Interviewer: Which surface of the target does the binder cover? The target is a bacterial TnsA endonuclease N-terminal domain-containing protein, possibly just one domain of it.

Target sequence: MVLDTKTWEQSVAFYLEQNALVESYVRNDHLDFTIDYEFSGSQHTYLPDFLVKMKKGATLILEVKGFEDEQDRAKYEAAKRWCAAVSAWGKMGAWRFAVCRDPKKLNDIIANHN

Starting binder, a 67-residue minibinder: MSEFAREFAREYARAYGANPDDKEARIRLIREILRREGVDPAEYLSVEELYQLLRVIVALIEAAERR

In silico complex, binder last:
Amino acid sequence: MVLDTKTWEQSVAFYLEQNALVESYVRNDHLDFTIDYEFSGSQHTYLPDFLVKMKKGATLILEVKGFEDEQDRAKYEAAKRWCAAVSAWGKMGAWRFAVCRDPKKLNDIIANHN
Amino acid sequence: MSEFAREFAREYARAYGANPDDKEARIRLIREILRREGVDPAEYLSVEELYQLLRVIVALIEAAERR
């Protein structure tokens, strides 16, 4: 049984609210932001958990995940490619992808992507 | 936030408010802004990916304004 990821997402939101390096963030509940990926020969869609704008300008796509399988790794590769494409275009700043596997590590993740 | 992204968000939000059900009008607006600014993302992003990107940027700007 997967642990209650809603509690983890609430914890992550709490840390984001208090982090001085974060300009703003949104939960993807309201955006329906999707990234397409392929897995096992089929097309799928991935909805990342959070989008975070850093005060220094970078945007972070942030996933909250306790454990990951092969399908999760396919999602994350697609998210990395999305971020690389936007960053290479350059007009919308730097974009990065991170997975938070422990809400208590969120502030370290934010600092590393500052 | 970049001045380019802020202006894009304002024009998008205005178009969305005027006609929320007309995605084609917003895509035409996106193409017009890109042409006006002399930028071509096609090597990097499809039109649909750019639409998704803009929706995120607008949401983040609006969230920052409400803090």

Designer: It covers a largely hydrophobic patch. On one side are the target's helical W82, V86 and W89, followed by K91 and M92 in a loop. On the other are strand residues, including E23 to V26, L51 and W95, and a loop bearing L31 and F33. The binder lays helix 3 across this patch, while helix 1 and the loop before helix 3 meet the W89 and M92 side. All structures and binding outcomes here are computational predictions, and none has been measured.

Interviewer: Each variant is compared with the working design, initially the starting binder. What does E49I in helix 3 do?

Designer: The calculation strongly disfavors it. Isoleucine rests against the target's W82, as glutamate does, but the binder's P41 and Y44 lose W89, and V39 loses K91. A branched hydrophobic residue here may shift the neighboring loop, at a cost that a new salt bridge from binder E37 to K91 does not repay.

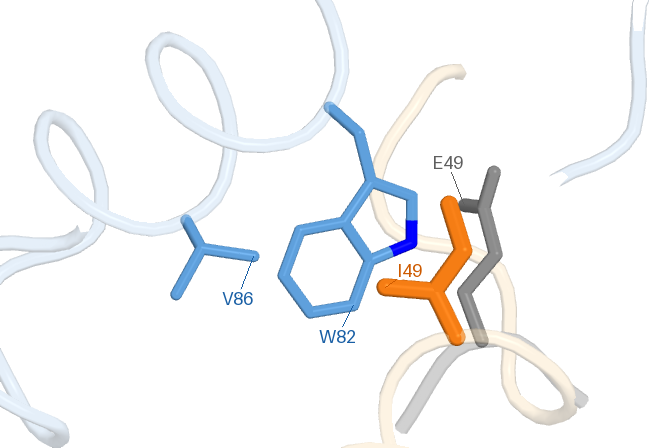
E49I is shown near W82 and V86, with the old side chain gray, the new one orange and target residues blue. Here and below, any dashes link polar atoms that lie close in one sampled model; a bond that most other predictions lack is treated as absent in the text.

Interviewer: And F4M/V39A/R55H?

Designer: That variant is less likely to bind, by the model. Methionine at binder position 4 keeps the target's K91 but loses M92, alanine hardly reaches W89 or K91, and histidine lacks arginine's hydrogen bond to the L31 backbone. Each replacement gives something up, so the blame cannot be assigned.

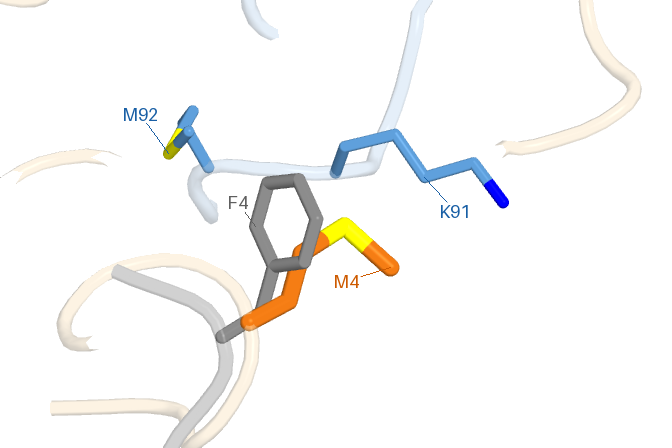
F4M is shown with the target's K91 and M92.

Interviewer: What about L34V/L45D/L50K?

Designer: It is heavily disfavored, and the model finds no reliable binding arrangement. All three original leucines lie against the target's W89, and L45 also meets V86. Putting charges on that nonpolar surface is a plausible cause, since burying them means stripping away their water.

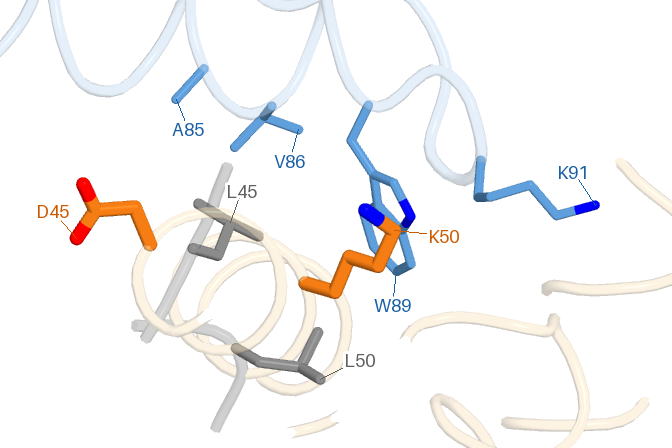
L45D and L50K are overlaid on the earlier design's pose, near target residues A85, V86, W89 and K91.

Interviewer: How does D40F/R55F/A63M fare?

Designer: Binding becomes far less likely in the model, again without a dependable placement. Phenylalanine cannot make the side-chain hydrogen bond that binder R55 gives the target's L31 backbone. D40 and A63 only graze the target, at W89 and S24 to V26 respectively, and whether larger residues crowd those spots is uncertain.

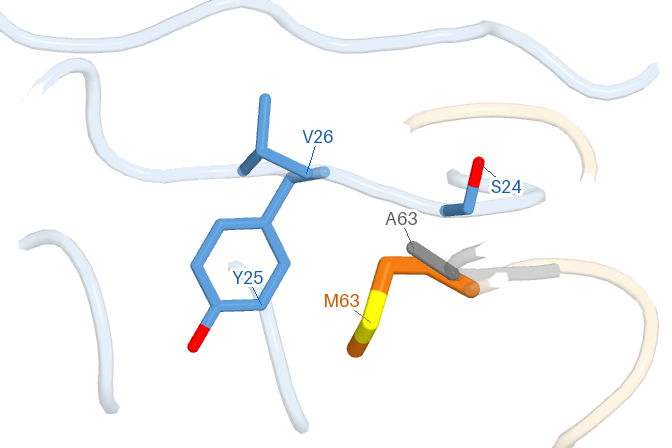
A63M is shown beside the target's S24, Y25 and V26.

Interviewer: What happens with I33T/A42S/Q52D?

Designer: The calculation favors it, and it becomes the working design. Binder positions 33 and 42 have no lasting target contact before or after. Aspartate 52 sits against the target's F33 as glutamine does, while binder E49 eases away from W82. These contacts do not explain the gain.

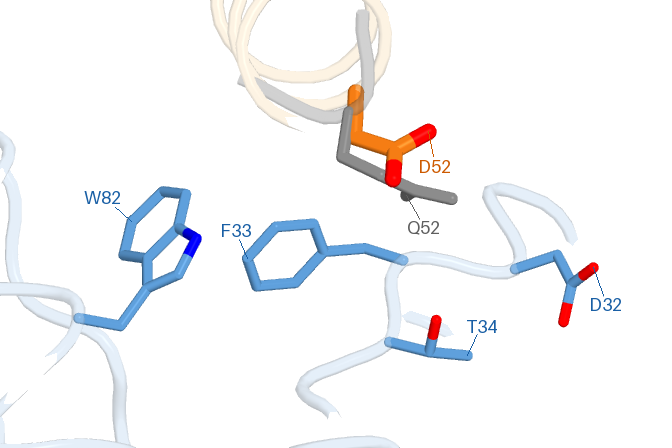
Q52D is shown with target residues D32, F33, T34 and W82.

Interviewer: What does E49Q do on that background?

Designer: The predicted likelihood of binding is essentially unchanged, so the working design stays. Glutamate and glutamine both just brush the target's W82, and binder M1 picks up a contact with K53. The negative charge at position 49 seems dispensable.

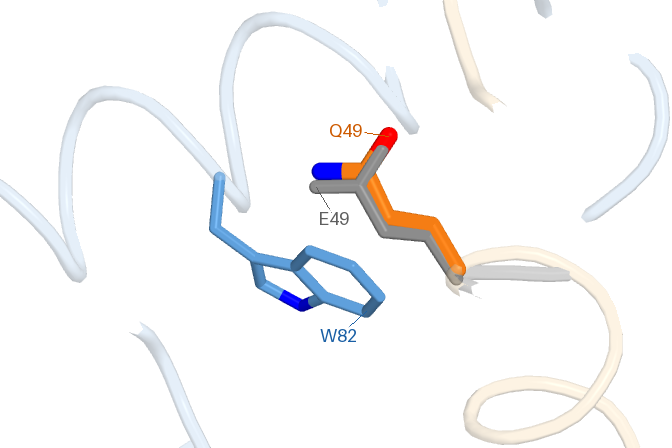
E49Q is shown next to the target's W82.

Interviewer: And Y44M/L53S/A59V?

Designer: By the model, this one is much less likely to bind. Binder L53 nestles among the target's W82, V86, M92 and W95. Serine loses M92 and offers a small polar group to a hydrophobic pocket. Methionine 44 keeps A88 but loses W89, as do the binder's P41 and L45. Valine 59 adds V26, but the thinner coverage elsewhere probably matters more.

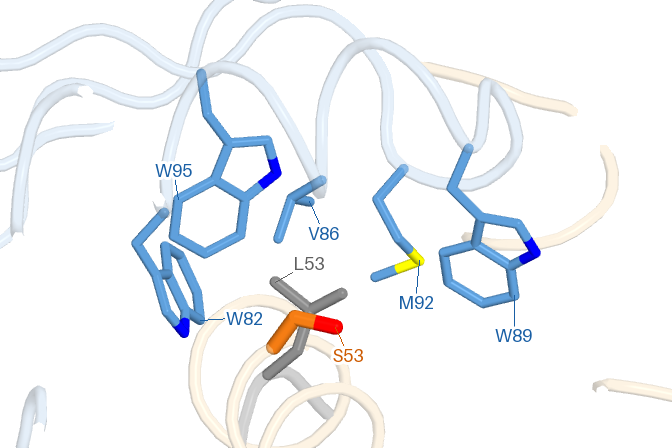
L53S is shown among target residues W82, V86, W89, M92 and W95.

Interviewer: How about E3D/L34V/E49Q?

Designer: This combination is favored by the calculation and is carried forward. Binder positions 3 and 34 stay off the target, and 49 still only skims W82. Binder L45 gains A85, while S2 loses a hydrogen bond to the K91 backbone. Since E49Q alone is neutral, the benefit presumably needs at least one of the other replacements, though the contacts give no clear reason.

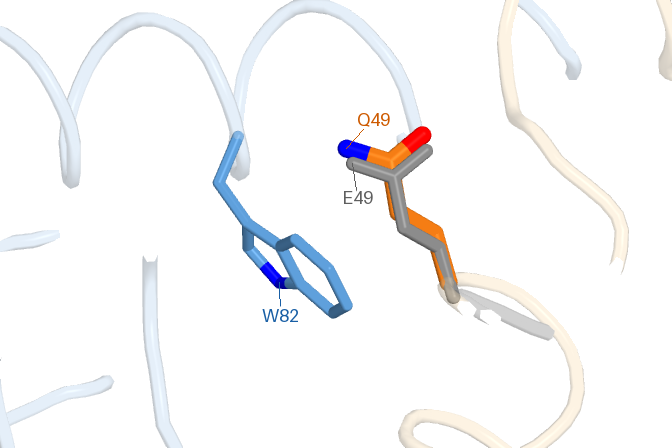
E49Q is shown with the target's W82.

Interviewer: What comes of A5L/L45K/A59L?

Designer: It is strongly disfavored, with no trustworthy complex predicted. Lysine replaces a leucine covering the target's A85, V86 and W89, echoing the earlier charged replacement at binder position 45. But leucines also replace small alanines facing M92 and L31, so crowding is another possibility.

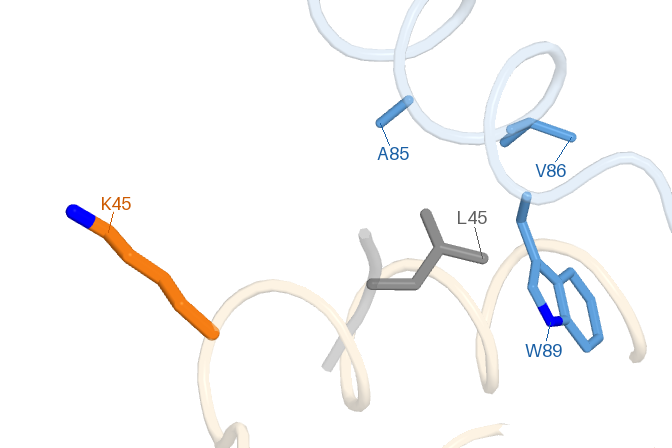
L45K is overlaid on the earlier design's pose, beside the target's A85, V86 and W89.

Interviewer: And Y51D by itself?

Designer: The model makes it more likely to bind, so it joins the working design. Neither residue at this helix 3 position holds a contact with the target. However, binder R55 now hydrogen bonds to the D32 backbone as well as that of L31. Aspartate, about a helical turn away, may help orient the arginine, though that is an inference.

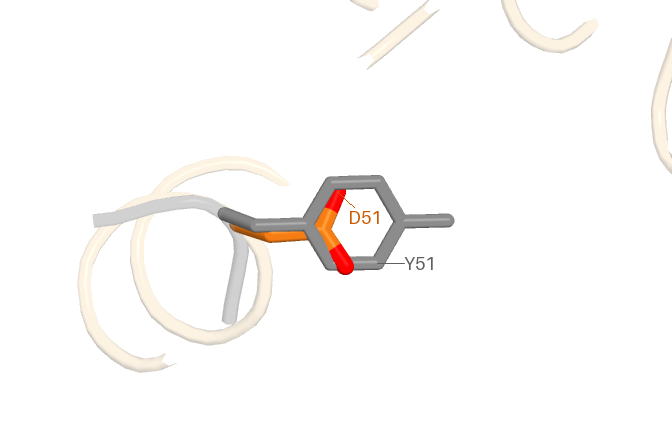
Y51D is shown, with no target residue close enough to be drawn.

Interviewer: What is the result for N19D/P41I/I57L?

Designer: The calculation shows no real preference, and the working design is kept. Binder position 19 is away from the interface, and isoleucine 41 meets the target's W89 as proline does. Leucine 57 gives up the isoleucine's close fit against M92 and W95. Binder L45 loses A85 and V86, while D52 gains a hydrogen bond to the T34 backbone, so gains and losses may cancel.

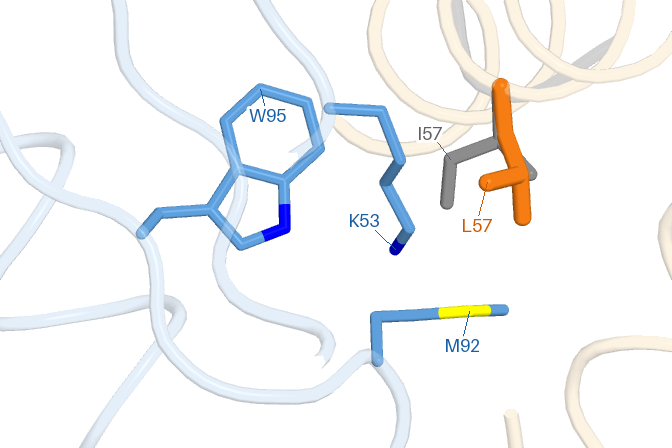
I57L is shown with target residues K53, M92 and W95.

Interviewer: What about D40E/L50F/L53F?

Designer: Predicted binding is much less likely. Glutamate 40 is clear of the target, and the phenylalanines keep the leucines' partners: W89 for binder position 50, and W82, V86, M92 and W95 for 53. Yet binder V39 loses its backbone hydrogen bond to W89 and its contact with K91, and Y44 loses A88. The bulkier rings may push the loop out of place.

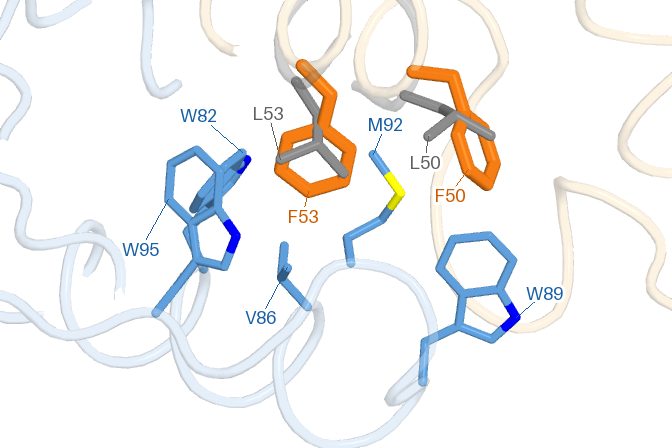
L53F and L50F are shown with the target's W82, V86, W89, M92 and W95.

Interviewer: And F8L/V39W/I57Y?

Designer: The calculation disfavors it. Tyrosine 57 adds hydrogen bonds to the target's W95 and M92 backbone. However, leucine 8 scarcely reaches M92, which phenylalanine covers, and tryptophan 39 lacks valine's backbone hydrogen bond to W89. New hydrogen bonds do not ensure a better prediction overall.

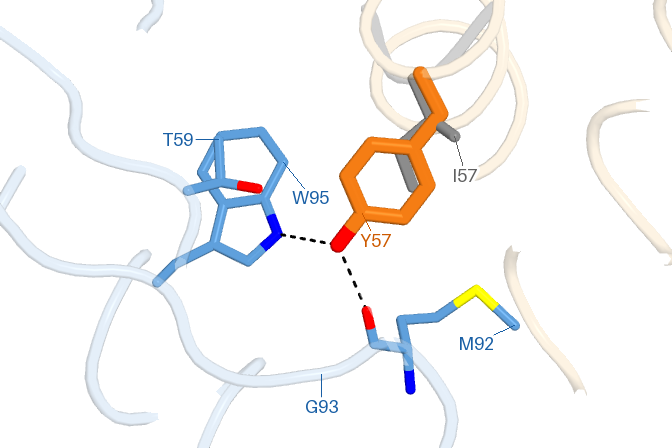
I57Y is shown near target residues T59, M92, G93 and W95.

Interviewer: Where does P41G/D52E/R55P come out?

Designer: It is less likely to bind, according to the model. Glutamate 52 trades contact with the target's F33 for hydrogen bonds to T34, but glycine 41 leaves W89, and proline 55 loses the arginine's bonds to the L31 and D32 backbone. Proline may also distort helix 3, and glycine may loosen the loop.

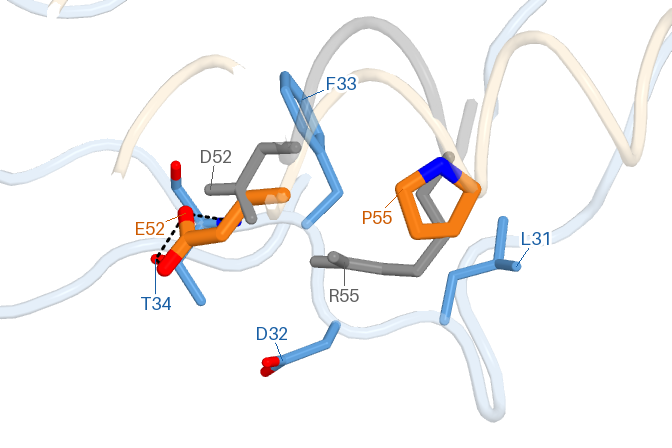
D52E and R55P are shown beside the target's L31, D32, F33 and T34.

Interviewer: What does Q49L/L53R/A64L give?

Designer: A variant the calculation sharply disfavors and cannot place with confidence. Arginine would bring a charge into the target's hydrophobic pocket around binder L53, making it the likeliest cause. Still, the new leucines replace residues at the margins, near W82 and near E23 and S24, and could contribute.

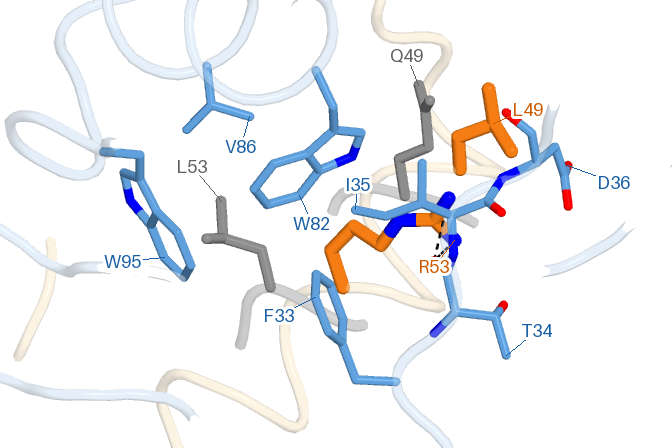
L53R and Q49L are shown with target residues F33, T34, I35, D36, W82, V86 and W95.

Interviewer: And F4Y in helix 1?

Designer: The model rates it less likely to bind. Phenylalanine lies against the target's K91, and tyrosine reaches W89 and M92 too. Meanwhile binder V39 loses its backbone hydrogen bond to W89, and L45 loses A85. The added hydroxyl may disturb how the loop sits.

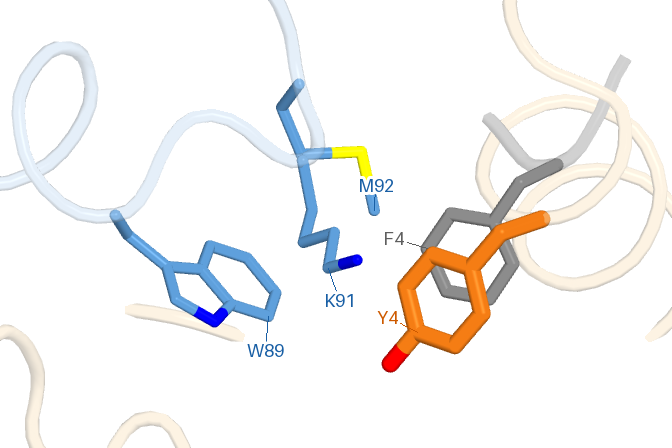
F4Y is shown with the target's W89, K91 and M92.

Interviewer: Which design is best overall?

Designer: The one carrying E3D/I33T/L34V/A42S/E49Q/Y51D/Q52D. The calculation strongly favors it over the start and predicts its interface with confidence.

Final sequence: MSDFAREFAREYARAYGANPDDKEARIRLIRETVRREGVDPSEYLSVEQLDDLLRVIVALIEAAERR

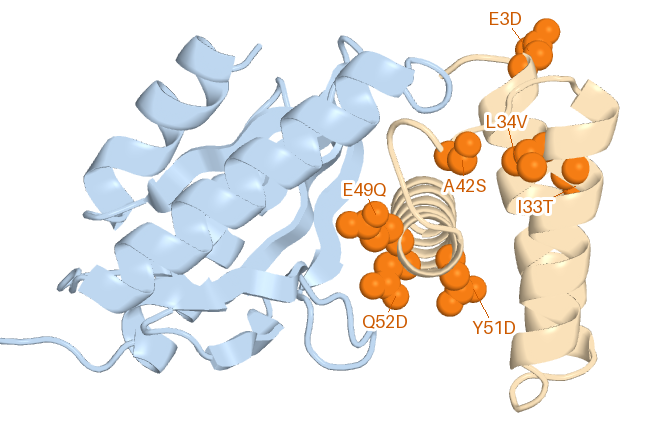
The final complex is shown with the target pale blue, the binder pale orange and side chains that differ from the start as orange spheres.

Interviewer: So what does this target want from a binder?

Designer: The predictions favor keeping a hydrophobic center of moderately sized side chains. Binder L53 fills the pocket of W82, V86, M92 and W95, with V56 and I57 alongside and L60 on the strand around Y25. Binder V39, P41, Y44, L45 and L50 surround the target's W89, while F4 and F8 cover K91 and M92. At the edges, the binder's R55 and R67 hydrogen bond to the target's backbone.

The favored replacements lie at the rim or off the interface and are mostly small or polar, with Y51D the only one that helps when tested alone. The predictions argue against isoleucine at binder position 49 and tyrosine at 4. Less firmly, because these come in combinations, they argue against charges at 45, 50 or 53, shrinking or enlarging L53, and giving up R55. Above all, they favor leaving the loop seated on W89, since several variants that gain contacts elsewhere while loosening it are disfavored.